# A nanobody against a yeast single-stranded DNA-binding protein

The surface this nanobody covers is built mostly from β-strands, with adjoining loops and a little helix, and it mixes charged side chains with hydrophobic ones. It belongs to our target, a single-stranded DNA-binding protein from Saccharomycetales.

Target: MLRSSLRSFSTSVVRPSFARVSILGTVGNVNFRETKDGVKFINYSLAVDRYAPTEEDGKTTDWFNVSVFDEKQIAAFEKFLKPGVQLLVDADARQRVVADESSDSKYTLTSLKQRHFDVVRYAKRTPTEEEETE

Starting nanobody: EVQLVESGGGVVQPGGSLRLSCAASGFTFSDAYMYWYRQAAGIERELIARIWPSGSIKYVDSVKGRFTISRDNSENTMYLQMNSLRAEDTGLYYCAAILLDWLPRDYYSYWGQGTLVTVSS

Here is the predicted structure of the unmutated complex.
């Protein structure tokens, strides 16, 4: 009987736990942030449309908030990131239980830290900007 | 509990050397933006060097070429090698850490208690 090659796939290294997401979406709000000590970071939102038959238009938008801490990615985003840009984003995900002080309830927030991005589509320049360049 | 504990301060003669250490606990050290500050008597605390998670390093002009900042993420420790010490380097040396929260609005600052460096003949 041919030995099943346990070495082919049962030899997979057990990895630490992780949570990751991939998002193809359109940039909404962008916040460029800086601490008093000069550390830059970015918070921005990504919109993802999906089918939602119970909604009035048959669709809805999911909004994801993404944080960017990588210095090279921050420098790149400072040059082009604005509402309307389309990105493919890979992010690490983490959850935190937060108390709502106004209602005595607790809720779970999912936080996303950007690992990588690819630009799918840049935002269009307005015609006025093209004509006034320089 | 977050802790930053400086050590390695002391009394040295001008031209001497000291190595400061900042041992960190209670947070993911490899994610922290790490800083050395110093405070001379009667003066506001000043930044002297920093080392970020990317490995990016900066010094103020007065210490360039004399001081070397480094970090060892496996030991959760930051270092400041101080060579060619001068009287004006006398002061209380603090380590500080900035940690970004994954939540959009938050970051945290942590400070050590300081270690005293005295440069005198």
């Amino acid at each position: 009987m041919l030995r099943s090659s346990l070495r082919s796939f049962s030899t997979s290294v057990v990895r630490p736990s992780f949570a990751r997401v991939s998002i193809l979406g359109t940039v909404g709000n962008v916040n460029f942030r800086e601490t008093k000590d000069g550390v830059k970071f970015i918070n921005y939102s990504l919109a993802v449309d999906r089918y939602a038959p119970t909604e009035e238009d048959g669709k809805t938008t999911d909004w994801f908030n993404v944080s960017v801490f990588d210095e090279k990615q921050i420098a790149a985003f400072e040059k082009f990131l604005k509402p309307g840009v389309q990105l493919l984003v890979d992010a690490d995900a983490r959850q935190r239980v937060v108390a709502d002080e106004s209602s005595d309830s607790k809720y779970t927030l999912t936080s996303l830290k950007q690992r990588h991005f690819d630009v799918v589509r840049y935002a269009k320049r307005t015609p006025t900007e093209e004509e006034e360049t320089e | 509990e977050v802790q930053l504990v400086e050590s390695g301060g002391g009394v040295v003669q001008p031209g001497g050397s000291l190595r400061l250490s900042c041992a960190a606990s209670g947070f993911t050290f490899s994610d922290a933006y790490m800083y050395w500050y110093r405070q001379a008597a009667g003066i506001e605390r000043e930044l002297i060097a920093r080392i970020w998670p990317s490995g990016s390093i900066k010094y103020v002009d007065s210490v360039k070429g004399r001081f070397t900042i480094s970090r060892d993420n496996s030991e959760n420790t930051m270092y400041l090698q101080m060579n060619s010490l001068r009287a004006e380097d006398t002061g209380l040396y603090y380590c500080a850490a900035i940690l970004l929260d994954w939540l959009p609005r938050d970051y945290y600052s942590y400070w050590g208690q300081g270690t005293l460096v005295t440069v005198s003949s």

Every structure and every effect on binding here is computed, not measured. Numbering runs sequentially along each chain, without an antibody scheme. Each round makes one change to the baseline, the best design so far.

## The binder's CDR2 and CDR3 loops

Q: We begin in CDR3. What does W102F, a smaller aromatic side chain, do?

A: Predicted affinity falls. Neither the starting design nor the variant settles into a reliable pose, so contacts cannot tell us why.

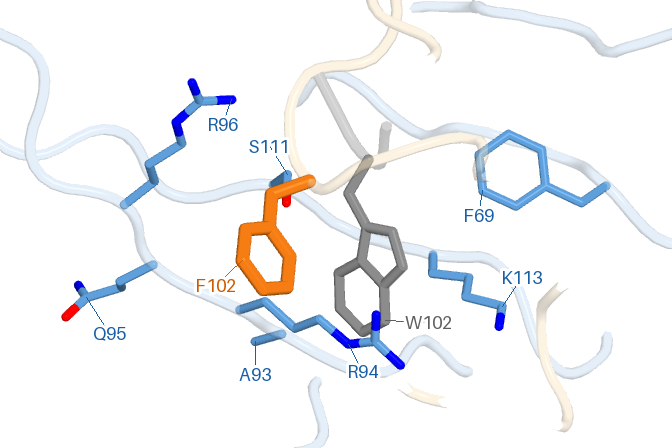
W102F, with the old side chain gray, the new one orange and target residues, including Phe69, Arg94 and Lys113, blue. These views use one predicted model apiece and draw its polar contacts as dashes; a bond that most other predictions lack is treated as absent in the text.

Q: What about W102V, which removes the rings altogether?

A: Predicted affinity probably falls, though this is less certain. Again there is no dependable pose to interpret.

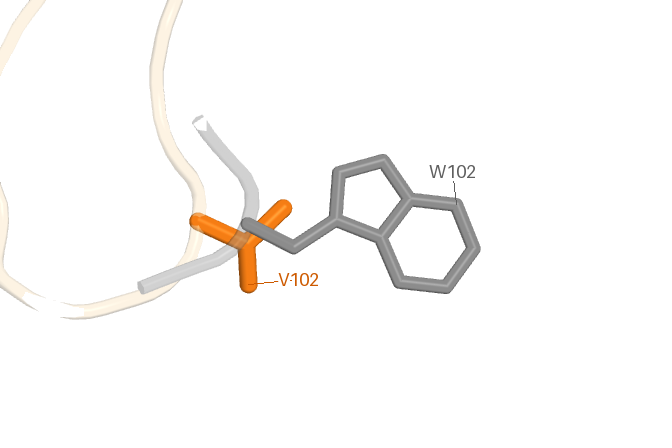
W102V, with the old binder overlaid on the new pose and no target residue near enough to draw.

Q: In CDR2, how does W52R, trading an aromatic for a positive charge, fare?

A: It is predicted to destabilize the complex. The placement remains uncertain, leaving the cause open.

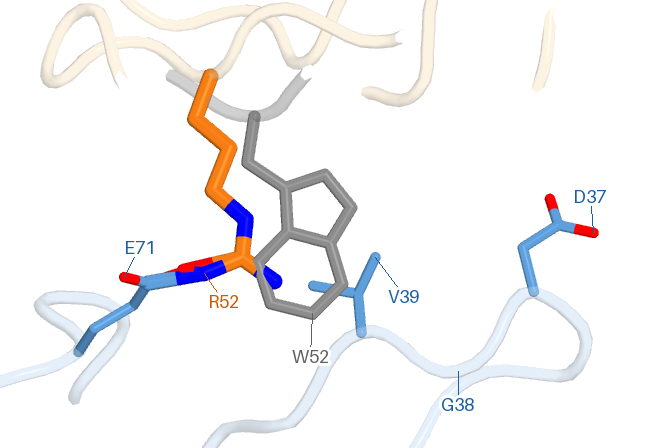
W52R beside target Asp37, Gly38, Val39 and Glu71.

Q: Back in CDR3, what follows when L100V trims away one carbon?

A: Predicted affinity drops. We have no trustworthy contacts to compare, and the starting design is still the baseline.

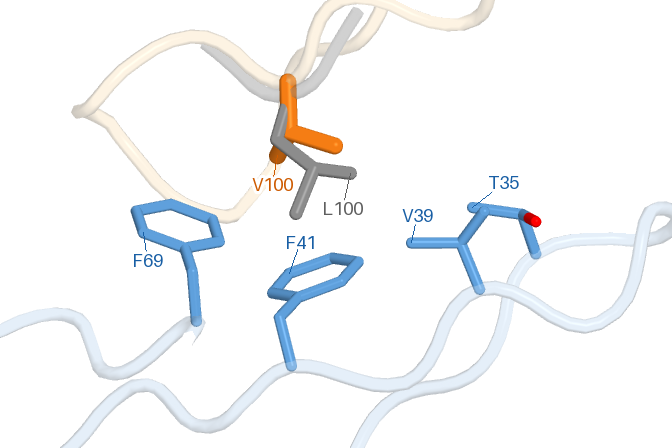
L100V with target Thr35, Val39, Phe41 and Phe69.

Q: And D106T, which replaces a CDR3 acid with a neutral, branched side chain?

A: Predicted affinity rises sharply, and D106T enters the baseline. The binder now takes a well-defined pose, yet its Thr106 makes no consistent contact with the target. Losing the charge or adding the branch may favor a suitable loop shape, but direct contacts do not explain the gain.

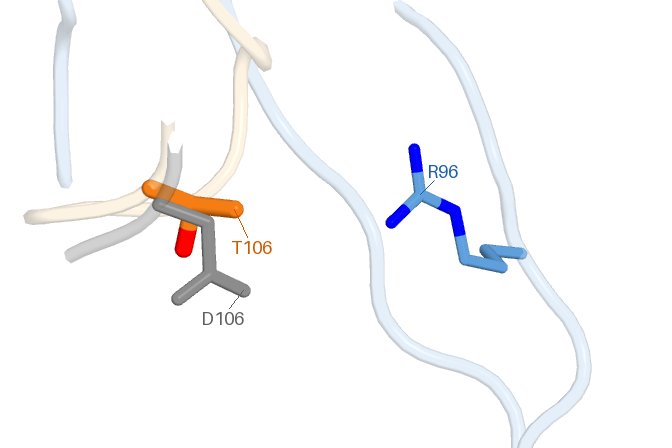
D106T with target Arg96.

## CDR3 and the target's strands and loops

Q: With Thr106 in place, what does W102F do?

A: It is predicted to destabilize the complex greatly. The binder's Trp102 lies against target Phe69, Asp92, Ala93, Arg94, Ser111 and Lys113, while its backbone hydrogen-bonds to target Ser67. With phenylalanine, the pose becomes unreliable. A single ring plausibly cannot span a patch this broad.

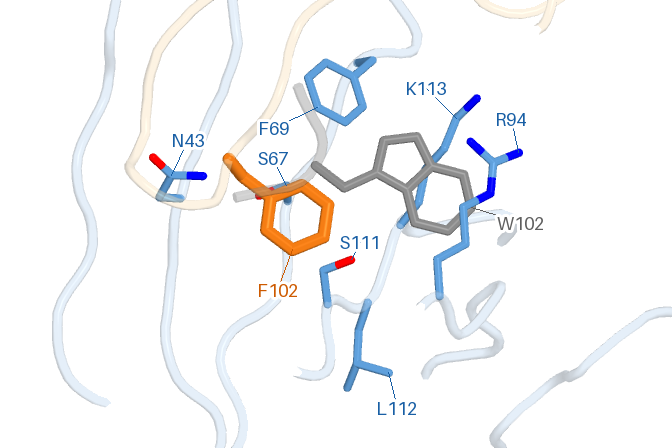
W102F among target residues including Ser67, Phe69, Arg94 and Lys113.

Q: Suppose S109E adds an acid near the end of CDR3. Which way does the prediction move?

A: Predicted affinity falls. The binder's Ser109 only grazes target Asp37, whereas glutamate brings a second negative charge close to it. Repulsion is the likely cost.

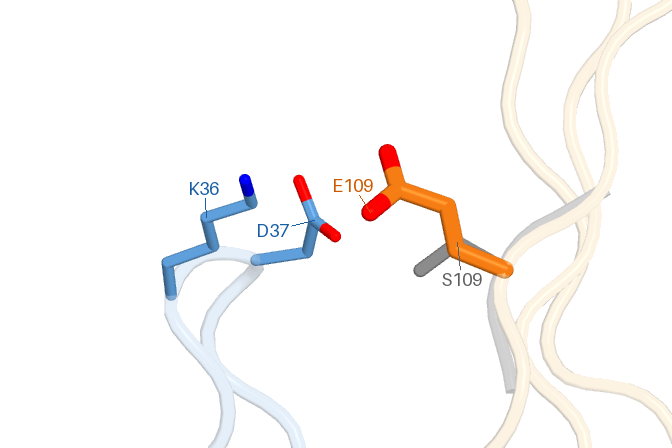
S109E near target Lys36 and Asp37.

Q: What if D101T takes an acid out of CDR3 instead?

A: Predicted affinity falls steeply. The binder's Asp101 forms a salt bridge with target Arg96, and the threonine variant has no settled pose, suggesting that this charge pair anchors the loop. Notice that the same substitution helps at position 106: an acid's value depends on its surroundings.

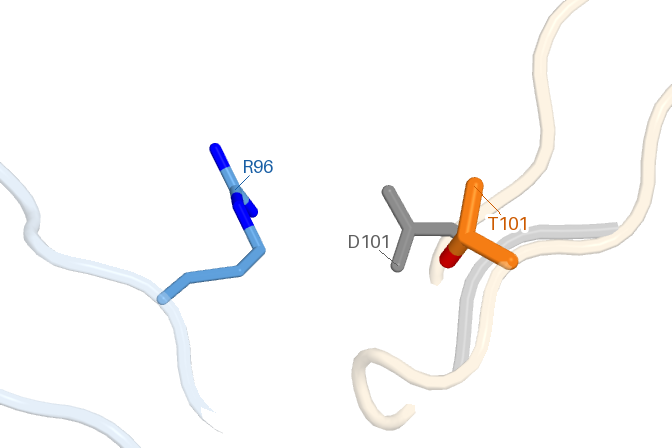
D101T with target Arg96.

Q: At the base of CDR3, I98T swaps a hydrophobic side chain for a smaller, polar one. What happens?

A: The change is predicted to stabilize the complex and joins D106T in the baseline. The binder's Ile98 rests against target Asp37 and Val39. Thr98 gives up Val39 but keeps touching Asp37 and adds a hydrogen bond to it.

Other binder residues adjust too. Tyr35 moves its hydrogen bond from the backbone of target Asp37 to the side chain, and Tyr107 gains one to the backbone of target Lys36. A hydroxyl suits a carboxylate better than a hydrocarbon does, so this network probably accounts for the gain.

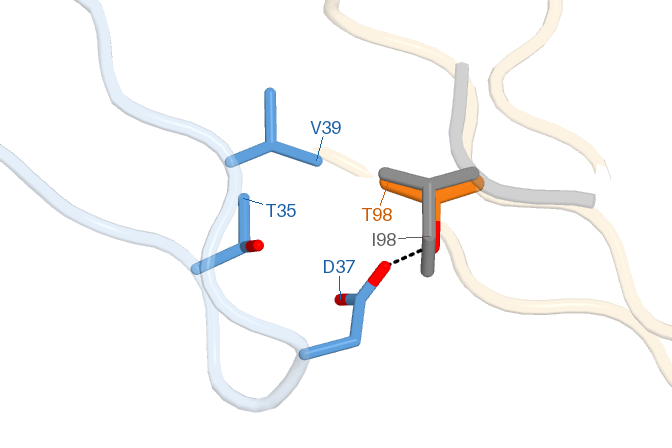
I98T with target Thr35, Asp37 and Val39.

## The binder's aromatic side chains

Q: On this baseline, what comes of making position 102 acidic with W102E?

A: Predicted affinity plunges. Target Arg94 and Lys113 might look like partners for glutamate, but the patch under the binder's Trp102 also holds Phe69 and the acidic Asp92. The variant cannot be placed reliably, which suggests that charge is no substitute for broad ring contact.

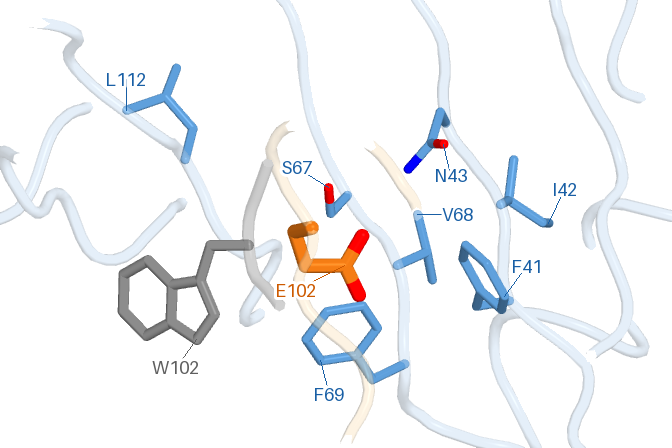
W102E overlaid on the earlier pose, with target residues including Phe41, Asn43, Ser67 and Phe69.

Q: Over in CDR1, how does Y33L, aromatic to aliphatic, turn out?

A: It is predicted to destabilize the complex severely. The binder's Tyr33 leans on target Val39, and with leucine no clear pose emerges. Hydrophobicity alone seems insufficient, so the ring's shape or reach may matter.

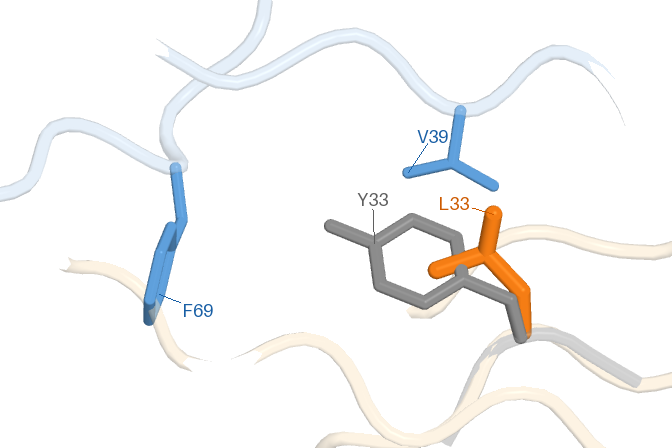
Y33L overlaid on the earlier pose, with target Val39 and Phe69.

Q: What do you expect from Y107R, a flexible, positive side chain in CDR3?

A: There is a large fall in predicted affinity. The binder's Tyr107 sits against target Thr35 and Phe41 and hydrogen-bonds to the backbone of Lys36. Arginine can also donate hydrogen bonds, yet the pose becomes uncertain, perhaps because a rigid ring is needed to combine packing with bonding.

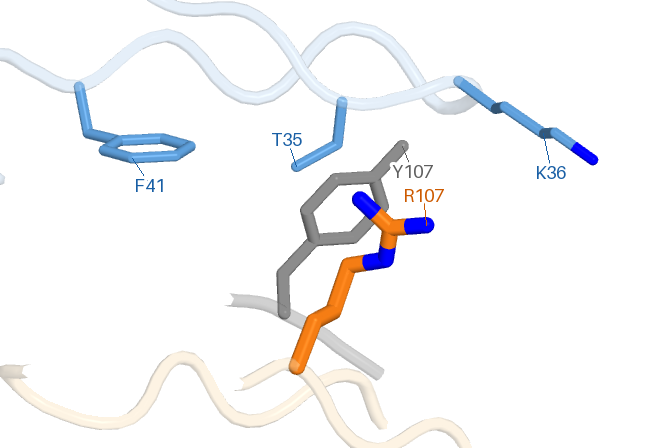
Y107R beside target Thr35, Lys36 and Phe41.

Q: And Y107G, which removes that side chain entirely?

A: Predicted affinity again falls a long way. Glycine offers neither ring nor hydroxyl, and no dependable pose remains. Together, the two changes point to the loss of tyrosine, more than to arginine's charge, as the problem.

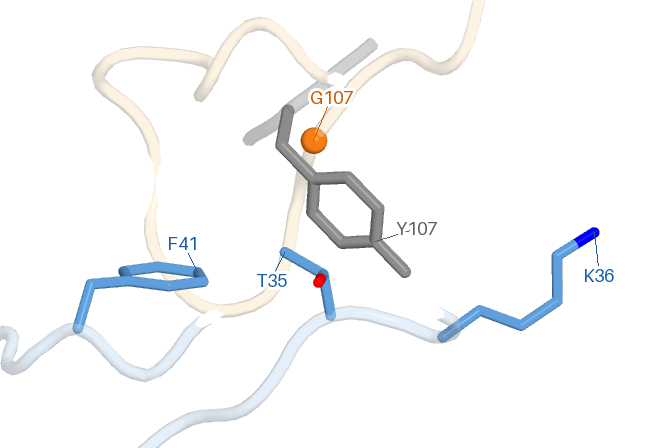
Y107G overlaid on the earlier pose, with target Thr35, Lys36 and Phe41.

Q: How does W102F fare alongside both Thr98 and Thr106?

A: It is predicted to destabilize the complex strongly. The binder's Trp102 still covers the same patch, and the phenylalanine variant again lacks a firm placement. The new hydrogen bonds elsewhere apparently cannot compensate.

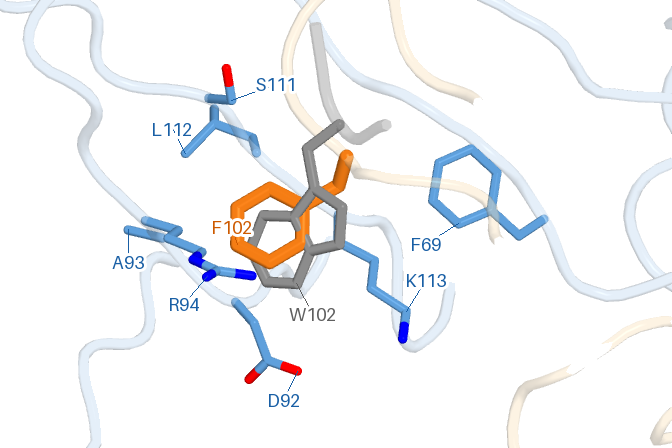
W102F with target residues including Phe69, Asp92, Arg94 and Lys113.

Q: What about a small, neutral amide there, W102N?

A: Predicted affinity drops heavily, and the pose is no longer well defined. Asparagine has a side-chain NH, as tryptophan does, but far less surface to lay against target Phe69 and its neighbors. All the replacements tried here fit the idea that the large, flat indole matters.

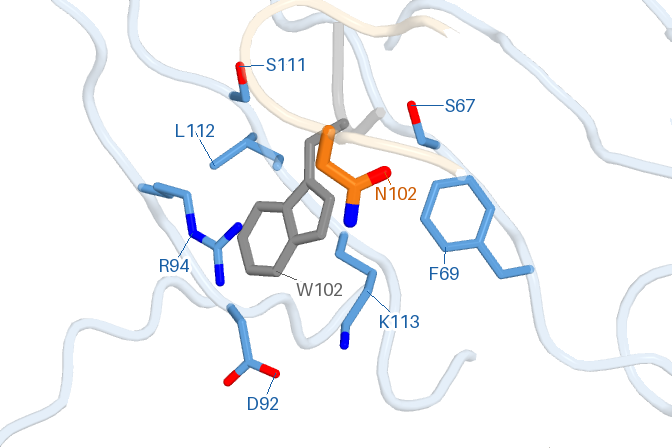
W102N overlaid on the earlier pose, with target residues including Ser67, Phe69, Asp92 and Arg94.

## The whole interface

The best design is I98T+D106T, with a confidently modelled interface and a predicted affinity far above the start.

Final nanobody: EVQLVESGGGVVQPGGSLRLSCAASGFTFSDAYMYWYRQAAGIERELIARIWPSGSIKYVDSVKGRFTISRDNSENTMYLQMNSLRAEDTGLYYCAATLLDWLPRTYYSYWGQGTLVTVSS

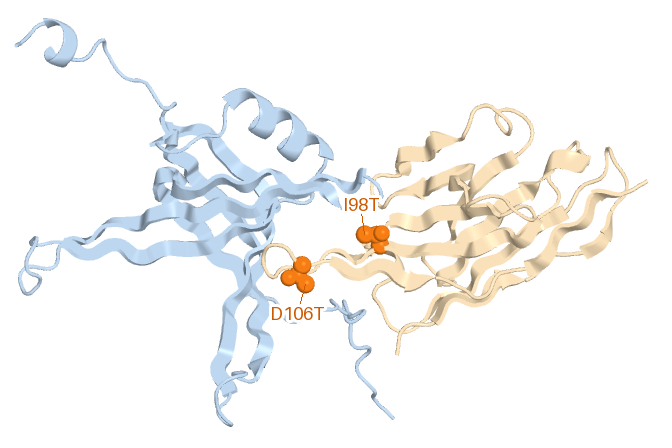
The final complex, with the target pale blue, the binder pale orange and the side chains from I98T+D106T as orange spheres.

So what does this target want? The predictions favor an interface carried largely by CDR3: tryptophan at 102 across the patch around target Phe69, an acid at 101 facing target Arg96, and tyrosine at 107 by target Phe41 and Lys36. In CDR1, they favor tyrosine at 33 against target Val39. The binder's Trp52 and Leu100 also touch Val39 in the final model and look worth keeping, though each is tested only in the starting design.

The predictions also prefer threonine at 98, offering a hydroxyl to target Asp37, and threonine over aspartate at 106, for reasons the contacts leave unclear. They argue against an acid at 109 beside target Asp37, against losing the salt bridge, and against trading the contacting aromatics for smaller or charged side chains.